A two-helix minibinder on a peptidase A2 domain

The surface covered by this binder is made largely of β-strands, bordered by loops and a short helical turn. It mixes exposed leucines with charged side chains, mostly arginines, and belongs to a peptidase A2 domain-containing protein from Myxococcia.

Target sequence: MRRSPPRPKTLLRGLLHPAYAPLVRGAVHGNGTDAVRGLLLVDTGASMSAVDKEVARGLALPTHGAAVWRAVTDLGESHTAALRRGFLQLGEDARHWELDLIEAANLRHRVEGYHVVALLGWDFLDQCRLTVDGPSRTFSLELPG

Starting binder, a 69-residue minibinder: SPADDFWDEHVEPLLEMMDRLNAMGVDLDNYDENDPNYIAFAKLRKELGEKVDAFWKRFFALPAEEAAQ

Co-folded model of the target and the binder:
């Protein structure tokens, strides 16, 4: 019998925004059946993942203390924010990834009701493979199996 | 959902162009810049980048106060 192929890993595809870097479709889920769909920002400059403040409130995500958060793009500013416990769903991947999410006020960028609902930081990215193609303004994110 | 409908209408066609690029089989570590397949690849790659830039300009503008950070 031939050696079984490795289990396929989910490969997400997305577009590079010139100001916000890699964006991919996804959702934030609470503990119930409610979810908010939108864009997820892949941010290699963030140590922790984050969720939009109004999304977290709307889903009534449980609070889990507070943390100081600083993204590299904030140029030395730090933020004290609530931690929320929630689940991220990425693209077409069926899995719900449970994470502690820093509550962030300025993720929402609206065009006709479409907006960034969460940010993926190194707490998640350290188990992924990110490939960026600048000339085509595209990226891919290989999720763990 | 409205977010999924937007993605399917405006983003998926761009990602299909990405799939076509990847299917061209160009080895960026070992290519001949005069090979017609590479030339077509490079042209499509640049075209996709321009279309993605146009997509963002059309649909996503930075708020003025956040852009000043």
């Amino acid at each position: 019998m031939r050696r079984s192929p490795p289990r396929p890993k989910t490969l997400l595809r997305g577009l590079l925004h010139p100001a916000y870097a890699p964006l991919v479709r996804g959702a934030v889920h609470g503990n119930g059946t409610d979810a908010v769909r939108g864009l997820l920002l892949v941010d290699t400059g963030a140590s922790m993942s984050a969720v939009d403040k109004e999304v977290a409130r709307g889903l009534a995500l449980p609070t889990h203390g507070a943390a100081v958060w600083r993204a590299v793009t904030d140029l030395g500013e730090s933020h004290t924010a609530a931690l929320r416990r929630g689940f991220l769903q990425l693209g077409e991947d069926a899995r719900h990834w449970e994470l502690d999410l820093i509550e962030a006020a300025n993720l929402r960028h609206r065009v006709e009701g479409y907006h960034v609902v969460a940010l993926l930081g190194w707490d998640f990215l350290d188990q992924c493979r990110l490939t960026v193609d600048g000339p085509s303004r595209t990226f891919s994110l290989e999720l763990p199996g | 959902s409205p977010a999924d409908d937007f993605w399917d209408e405006h983003v998926e066609p761009l990602l299909e162009m990405m799939d076509r690029l990847n299917a061209m089989g160009v080895d960026l570590d070992n290519y001949d810049e005069n090979d017609p397949n590479y030339i077509a690849f490079a042209k499509l790659r640049k075209e996709l980048g321009e279309k993605v830039d146009a997509f963002w300009k059309r649909f996503f503008a930075l708020p003025a106060e956040e852009a000043a950070q």

The binder lays two helices across this surface. Each variant carries one substitution and is compared with the template, the best design up to that point. All structures and outcomes are computed, and none of the effects on binding has been tested by experiment.

Asp53Ala, in the binder's second helix, is predicted to be harmless. The aspartate forms a salt bridge with the target's Arg137, and alanine gives up that pairing while still touching the arginine. The charge appears dispensable, as it often is in ion pairs exposed to water. The starting design remains the template.

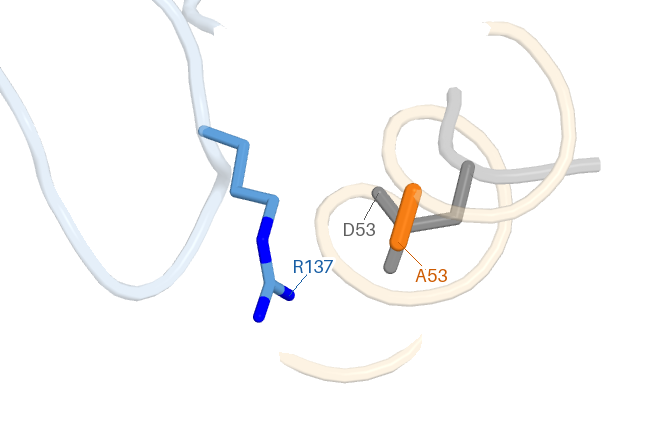
Asp53Ala beside the target's Arg137, with the old side chain in gray, the new one in orange and target residues in blue. The close-ups each come from a single predicted structure, whose polar contacts are dashed; some don't hold up in repeat predictions, and the text doesn't count them.

Arg45Tyr, earlier in the same helix, ranks far worse. The arginine pairs with the target's Asp133 and rests against Pro135 and Ser136 in the helical turn. With tyrosine, the binder cannot be placed reliably on the target. A neutral ring offers the aspartate no countercharge, which may account for the loss.

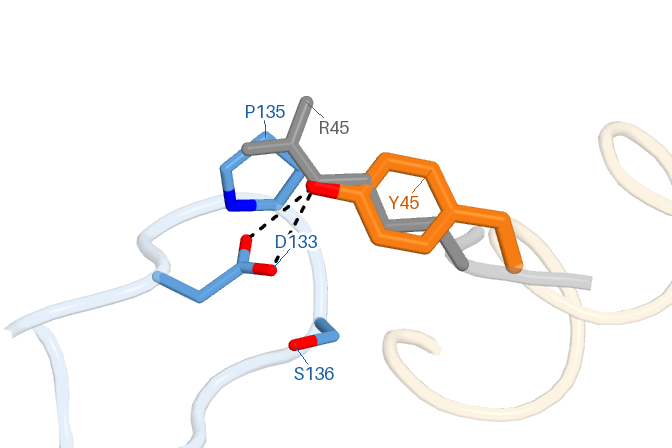
Arg45Tyr with the target's Asp133, Pro135 and Ser136.

Met18Phe, in the first helix, leaves the ranking essentially unchanged. Methionine lies against the target's Arg13 and Thr138, and phenylalanine keeps both neighbors while also reaching Phe139. The site seems to have room for another large nonpolar side chain, but the added contact brings no clear benefit, and methionine stays.

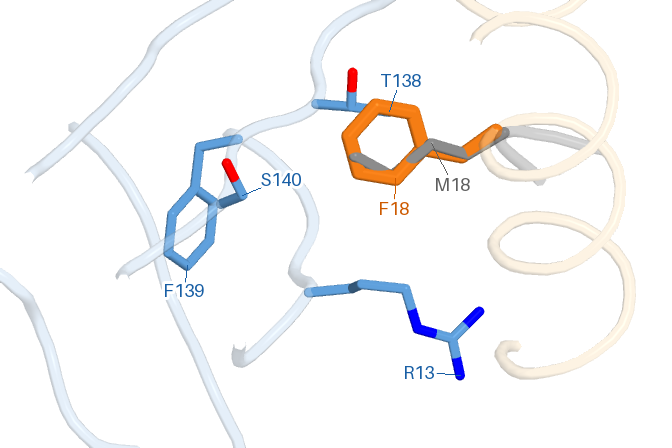
Met18Phe among the target's Arg13, Thr138, Phe139 and Ser140.

The calculation is indifferent to Asp53Glu. Longer by one methylene group, glutamate preserves both the contact and the salt bridge with the target's Arg137. Since alanine does about as well, this position evidently depends little on length or charge among the residues tried. The template keeps its aspartate.

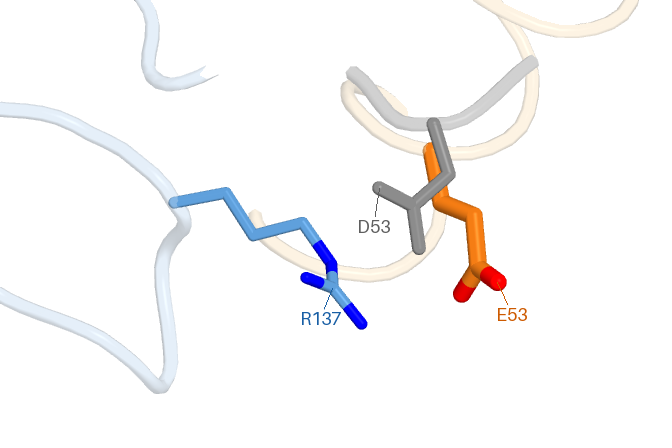
Asp53Glu next to the target's Arg137.

Arg45Glu is expected to hurt severely. Glutamate still lies along the target's Pro135 and Ser136, but it puts a negative charge near Asp133, turning an attraction into a likely repulsion. Taken with the tyrosine variant, this suggests that covering the turn is not enough without the complementary charge.

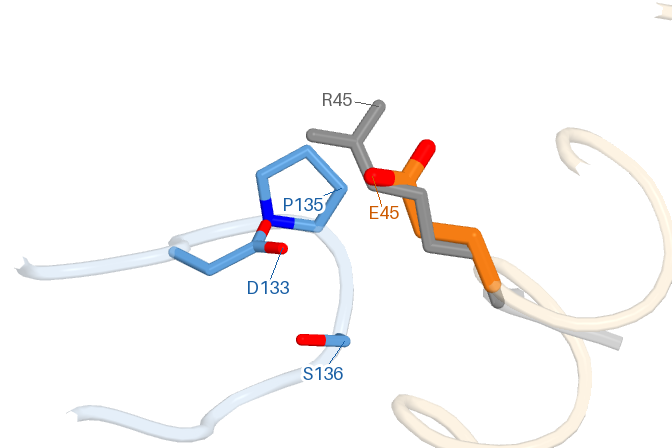
Arg45Glu facing the target's Asp133, Pro135 and Ser136.

Lys46Val, at the next position of the binder, ranks level with the template and is not adopted. Lysine only grazes the target's Pro135, and valine does the same. A residue so peripheral can apparently lose its positive charge at little cost, unlike its immediate neighbor.

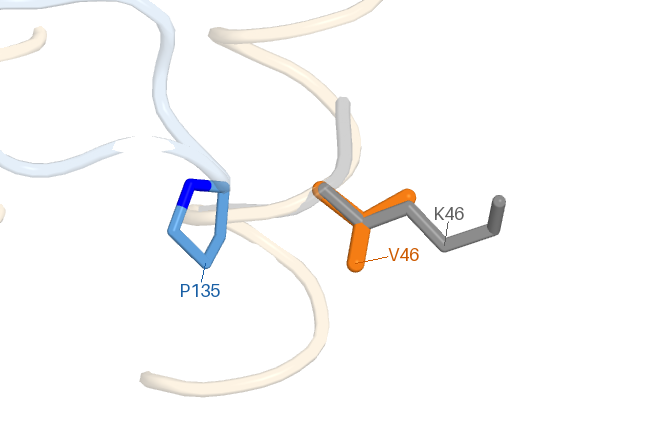
Lys46Val near the target's Pro135.

Leu48Lys is strongly disfavored by the calculation. The leucine, on the second helix, sits against the target's Ser136 and Thr138, whereas the lysine variant has no dependable modeled position. Although both target residues are polar, neither is charged, so lysine would probably pay for shedding water without finding an ionic partner.

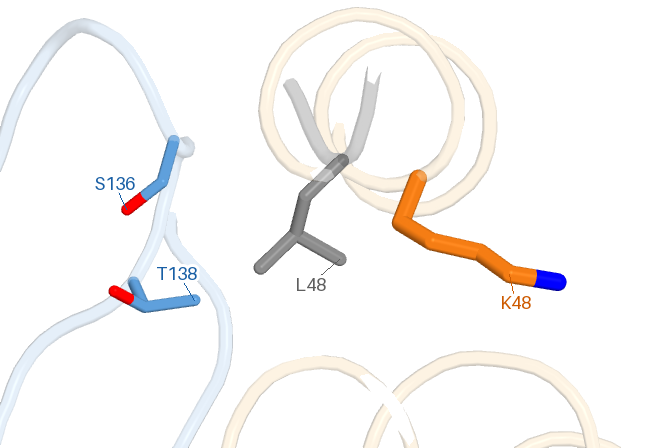
Leu48Lys with the target's Ser136 and Thr138, the variant laid onto the earlier design's pose.

Leu14Ile, in the first helix, ranks higher and becomes the template. Leucine lies against the target's Leu15, which isoleucine merely brushes, and the binder shifts. Its Phe59 now meets the target's Leu39, and its Glu65 pairs with Arg25. Meanwhile, the binder's Trp7 leaves the target's Val24, Asp8 lets go of Arg25, and Val11 parts from Leu15. The lighter local contact does not explain the gain; the branch near isoleucine's backbone may instead reseat the helix more favorably.

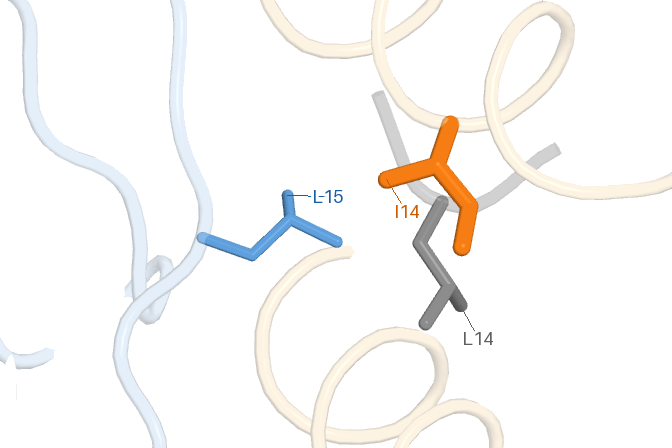
Leu14Ile beside the target's Leu15.

Pro63Ala, late in the second helix, is predicted to be helpful, and it joins Ile14 in the template. Proline hardly reaches the target's His115, while alanine settles against Tyr114. Elsewhere, the binder's Asp4 trades its contact and salt bridge with the target's Arg37 for a hydrogen bond to Tyr114, and Phe59 leaves Leu39. Salt bridges also form from the binder's Asp8 to the target's Arg25 and from Glu12 to Arg13. Alanine restores the backbone amide hydrogen that proline lacks, and may let the end of the helix fit the tyrosine's loop more closely.

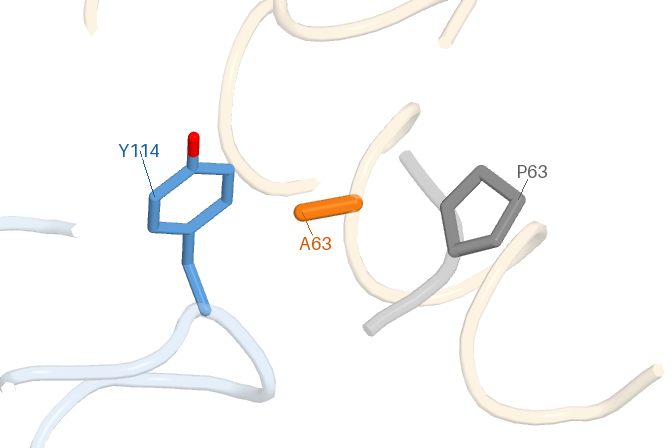
Pro63Ala with the target's Tyr114.

Asp19Trp ranks far lower than this template. The aspartate, on the first helix, lies against the target's Arg13 and forms a salt bridge with it. Tryptophan finds no lasting contact, and the binder adopts a different pose. The lost charge, the added bulk or both could be responsible.

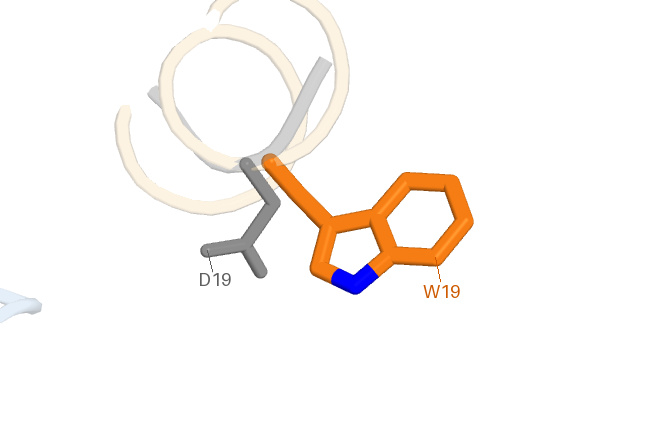
Asp19Trp, with the old binder laid onto the new pose and no target residue close enough to be drawn.

Trp7Tyr, near the start of the first helix, is predicted to be very harmful. Tryptophan spans the target's Arg25 and Leu39, an arrangement that suits a broad indole able to lie against both an arginine and a hydrocarbon side chain. Tyrosine ends up at the target's Arg13, with the binder differently placed. Its smaller, more polar ring seems unable to hold the original site.

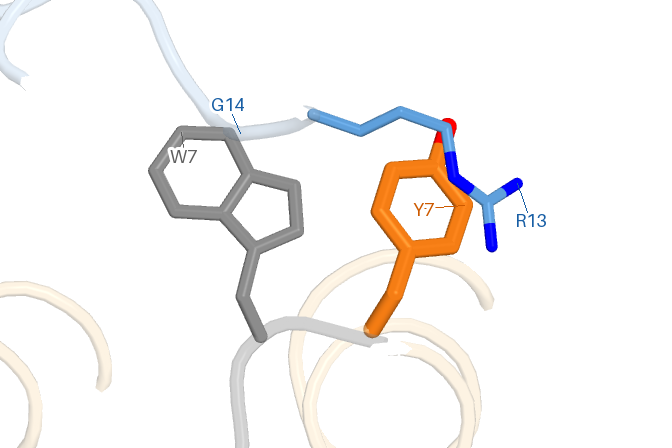
Trp7Tyr with the target's Arg13 and Gly14, the old binder laid onto the new pose.

With Ala3Leu, at the tip of that helix, the design ranks worse. Alanine only skims the target's Tyr114, and leucine makes fuller contact. However, the binder's Asp4 loses its hydrogen bond to that tyrosine and pairs with the target's Arg37, while the bridge from the binder's Glu12 to Arg13 disappears. The larger side chain may disturb its neighbors more than its own contact repays.

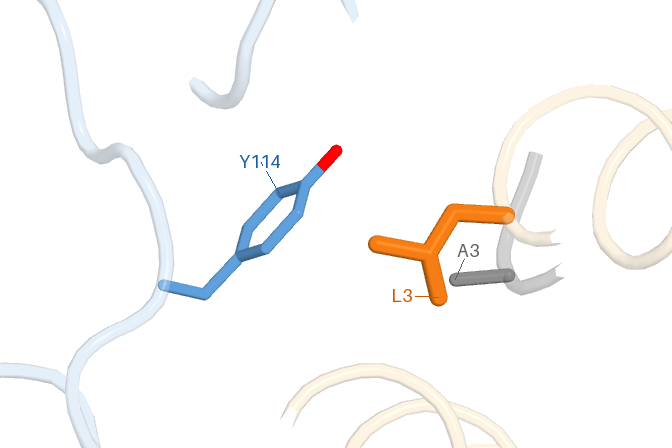
Ala3Leu against the target's Tyr114.

Arg45Leu is heavily disfavored. In the current template, arginine still pairs with the target's Asp133 and covers Pro135 and Ser136, but the leucine variant yields no trustworthy arrangement of the complex. Leucine can mimic part of arginine's hydrocarbon stem but not its charged tip, again pointing to the salt bridge.

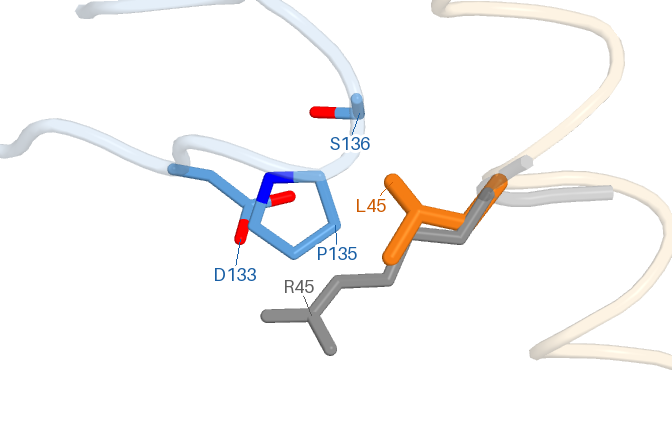
Arg45Leu with the target's Asp133, Pro135 and Ser136, the variant laid onto the earlier design's pose.

Arg45Trp also ranks far below the template. Tryptophan touches the target's Pro135 and hydrogen-bonds to its backbone, but the links to Asp133 and Ser136 are gone. The binder's Leu15 gains contact with the target's Leu15 and Thr138, while the binder's Met18 separates from Arg13 and Leu48 from Thr138. Aromatic, aliphatic and acidic replacements all fare badly, and all lack a positive charge to offer Asp133.

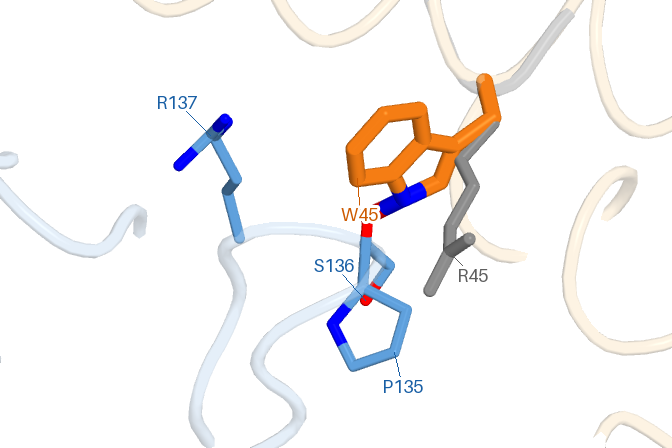
Arg45Trp near the target's Pro135, Ser136 and Arg137, the old binder laid onto the new pose.

Met18Arg is expected to hurt a great deal. Arginine keeps methionine's contact with the target's Thr138 and adds a hydrogen bond to it, but no longer lies against Arg13. The binder's Leu48 also loses Thr138, and its Asp4 and Phe60 lose their links to the target's Tyr114. New contacts from the binder's Asp4, Val11 and Leu15 do not compensate. Because phenylalanine is tolerated, the likelier problem is charge rather than bulk, with a cation placed near the target's Arg13.

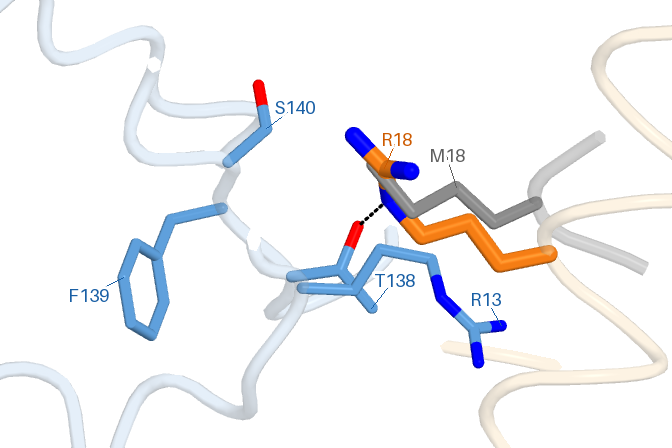
Met18Arg among the target's Arg13, Thr138, Phe139 and Ser140.

Glu12Asp, in the first helix, makes no appreciable difference to the ranking. Glutamate reaches the target's Arg13 in a salt bridge, whereas the shorter aspartate holds no consistent contact. The binder's Asp4 also comes to rest against the target's Tyr114. This bridge appears expendable, perhaps because the binder's Asp19 also pairs with that arginine. The template is unchanged.

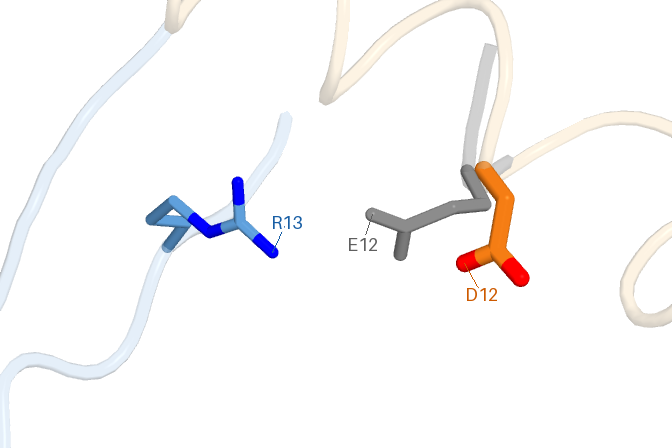
Glu12Asp and the target's Arg13.

Val52Ile, in the second helix, ranks much worse. Both side chains touch the target's Leu15 and Arg137, but with isoleucine the binder's Arg45 loses Asp133 and Ser136, and its Met18 loses Arg13. New target contacts from the binder's Val11 and Leu15 do not make up for this. One extra carbon in a tight space may be enough to lever the helix away from the important salt bridge.

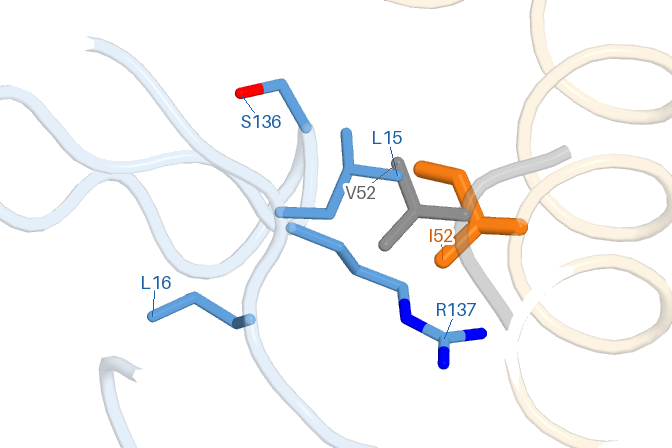
Val52Ile with the target's Leu15, Leu16, Ser136 and Arg137.

Val52Ser is predicted to be harmless, though not an improvement, so valine stays. Serine gives up the target's Leu15 but remains against Arg137 and hydrogen-bonds to its backbone. The binder's Leu15 gains a backbone hydrogen bond to the target's Arg13 and contacts with Gly14 and Leu15. These interactions may offset the lost nonpolar contact, and the contrast with isoleucine suggests that size matters more here than polarity.

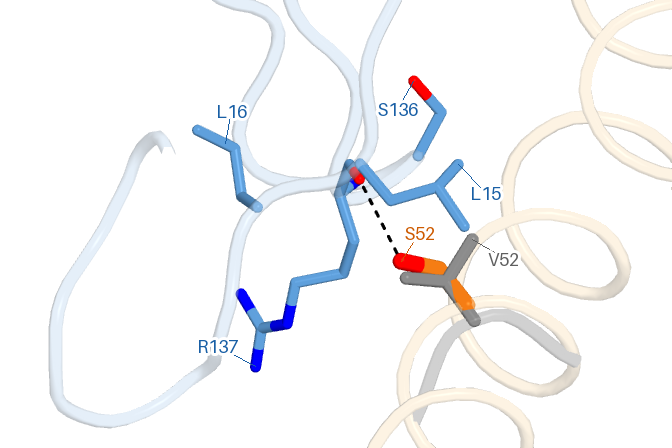
Val52Ser with the target's Leu15, Leu16, Ser136 and Arg137.

The best design overall carries Leu14Ile and Pro63Ala. It ranks far better than the starting binder, and its interface is predicted with confidence.

Final sequence: SPADDFWDEHVEPILEMMDRLNAMGVDLDNYDENDPNYIAFAKLRKELGEKVDAFWKRFFALAAEEAAQ

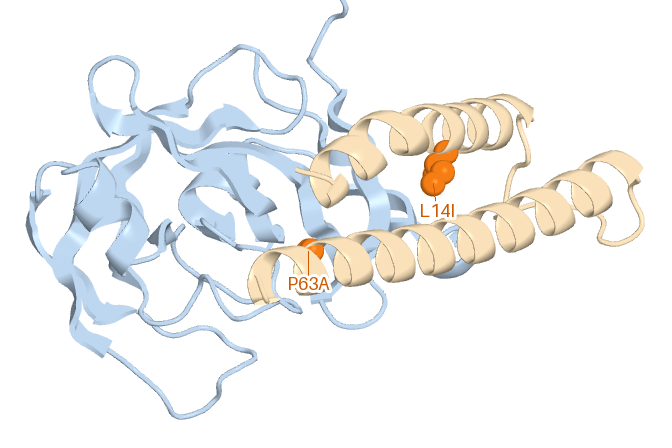
The whole final complex, with the target in pale blue, the binder in pale orange and the side chains that differ from the start as orange spheres.

The predictions favor a binder that keeps Arg45 opposite the target's Asp133, Trp7 across Arg25 and Leu39, and Asp19 beside Arg13. Near the target's Thr138, they favor nonpolar side chains, with leucine at binder position 48 and methionine or phenylalanine at 18. The binder's Phe55, Trp56, Phe59 and Phe60 add an aromatic face extending from the target's Leu15 to Tyr114, although their individual contributions are untested.

The calculation also prefers isoleucine at binder position 14, alanine at 3 and 63, and a compact valine or serine at 52. It is tolerant of the changes tried at 12, 46 and 53, so not every modeled salt bridge needs preserving. The changes to avoid are removing the positive charge at 45, introducing one at 18 or 48, shrinking the ring at 7, replacing the acid at 19 with a bulky aromatic, and enlarging the side chain at 3 or 52.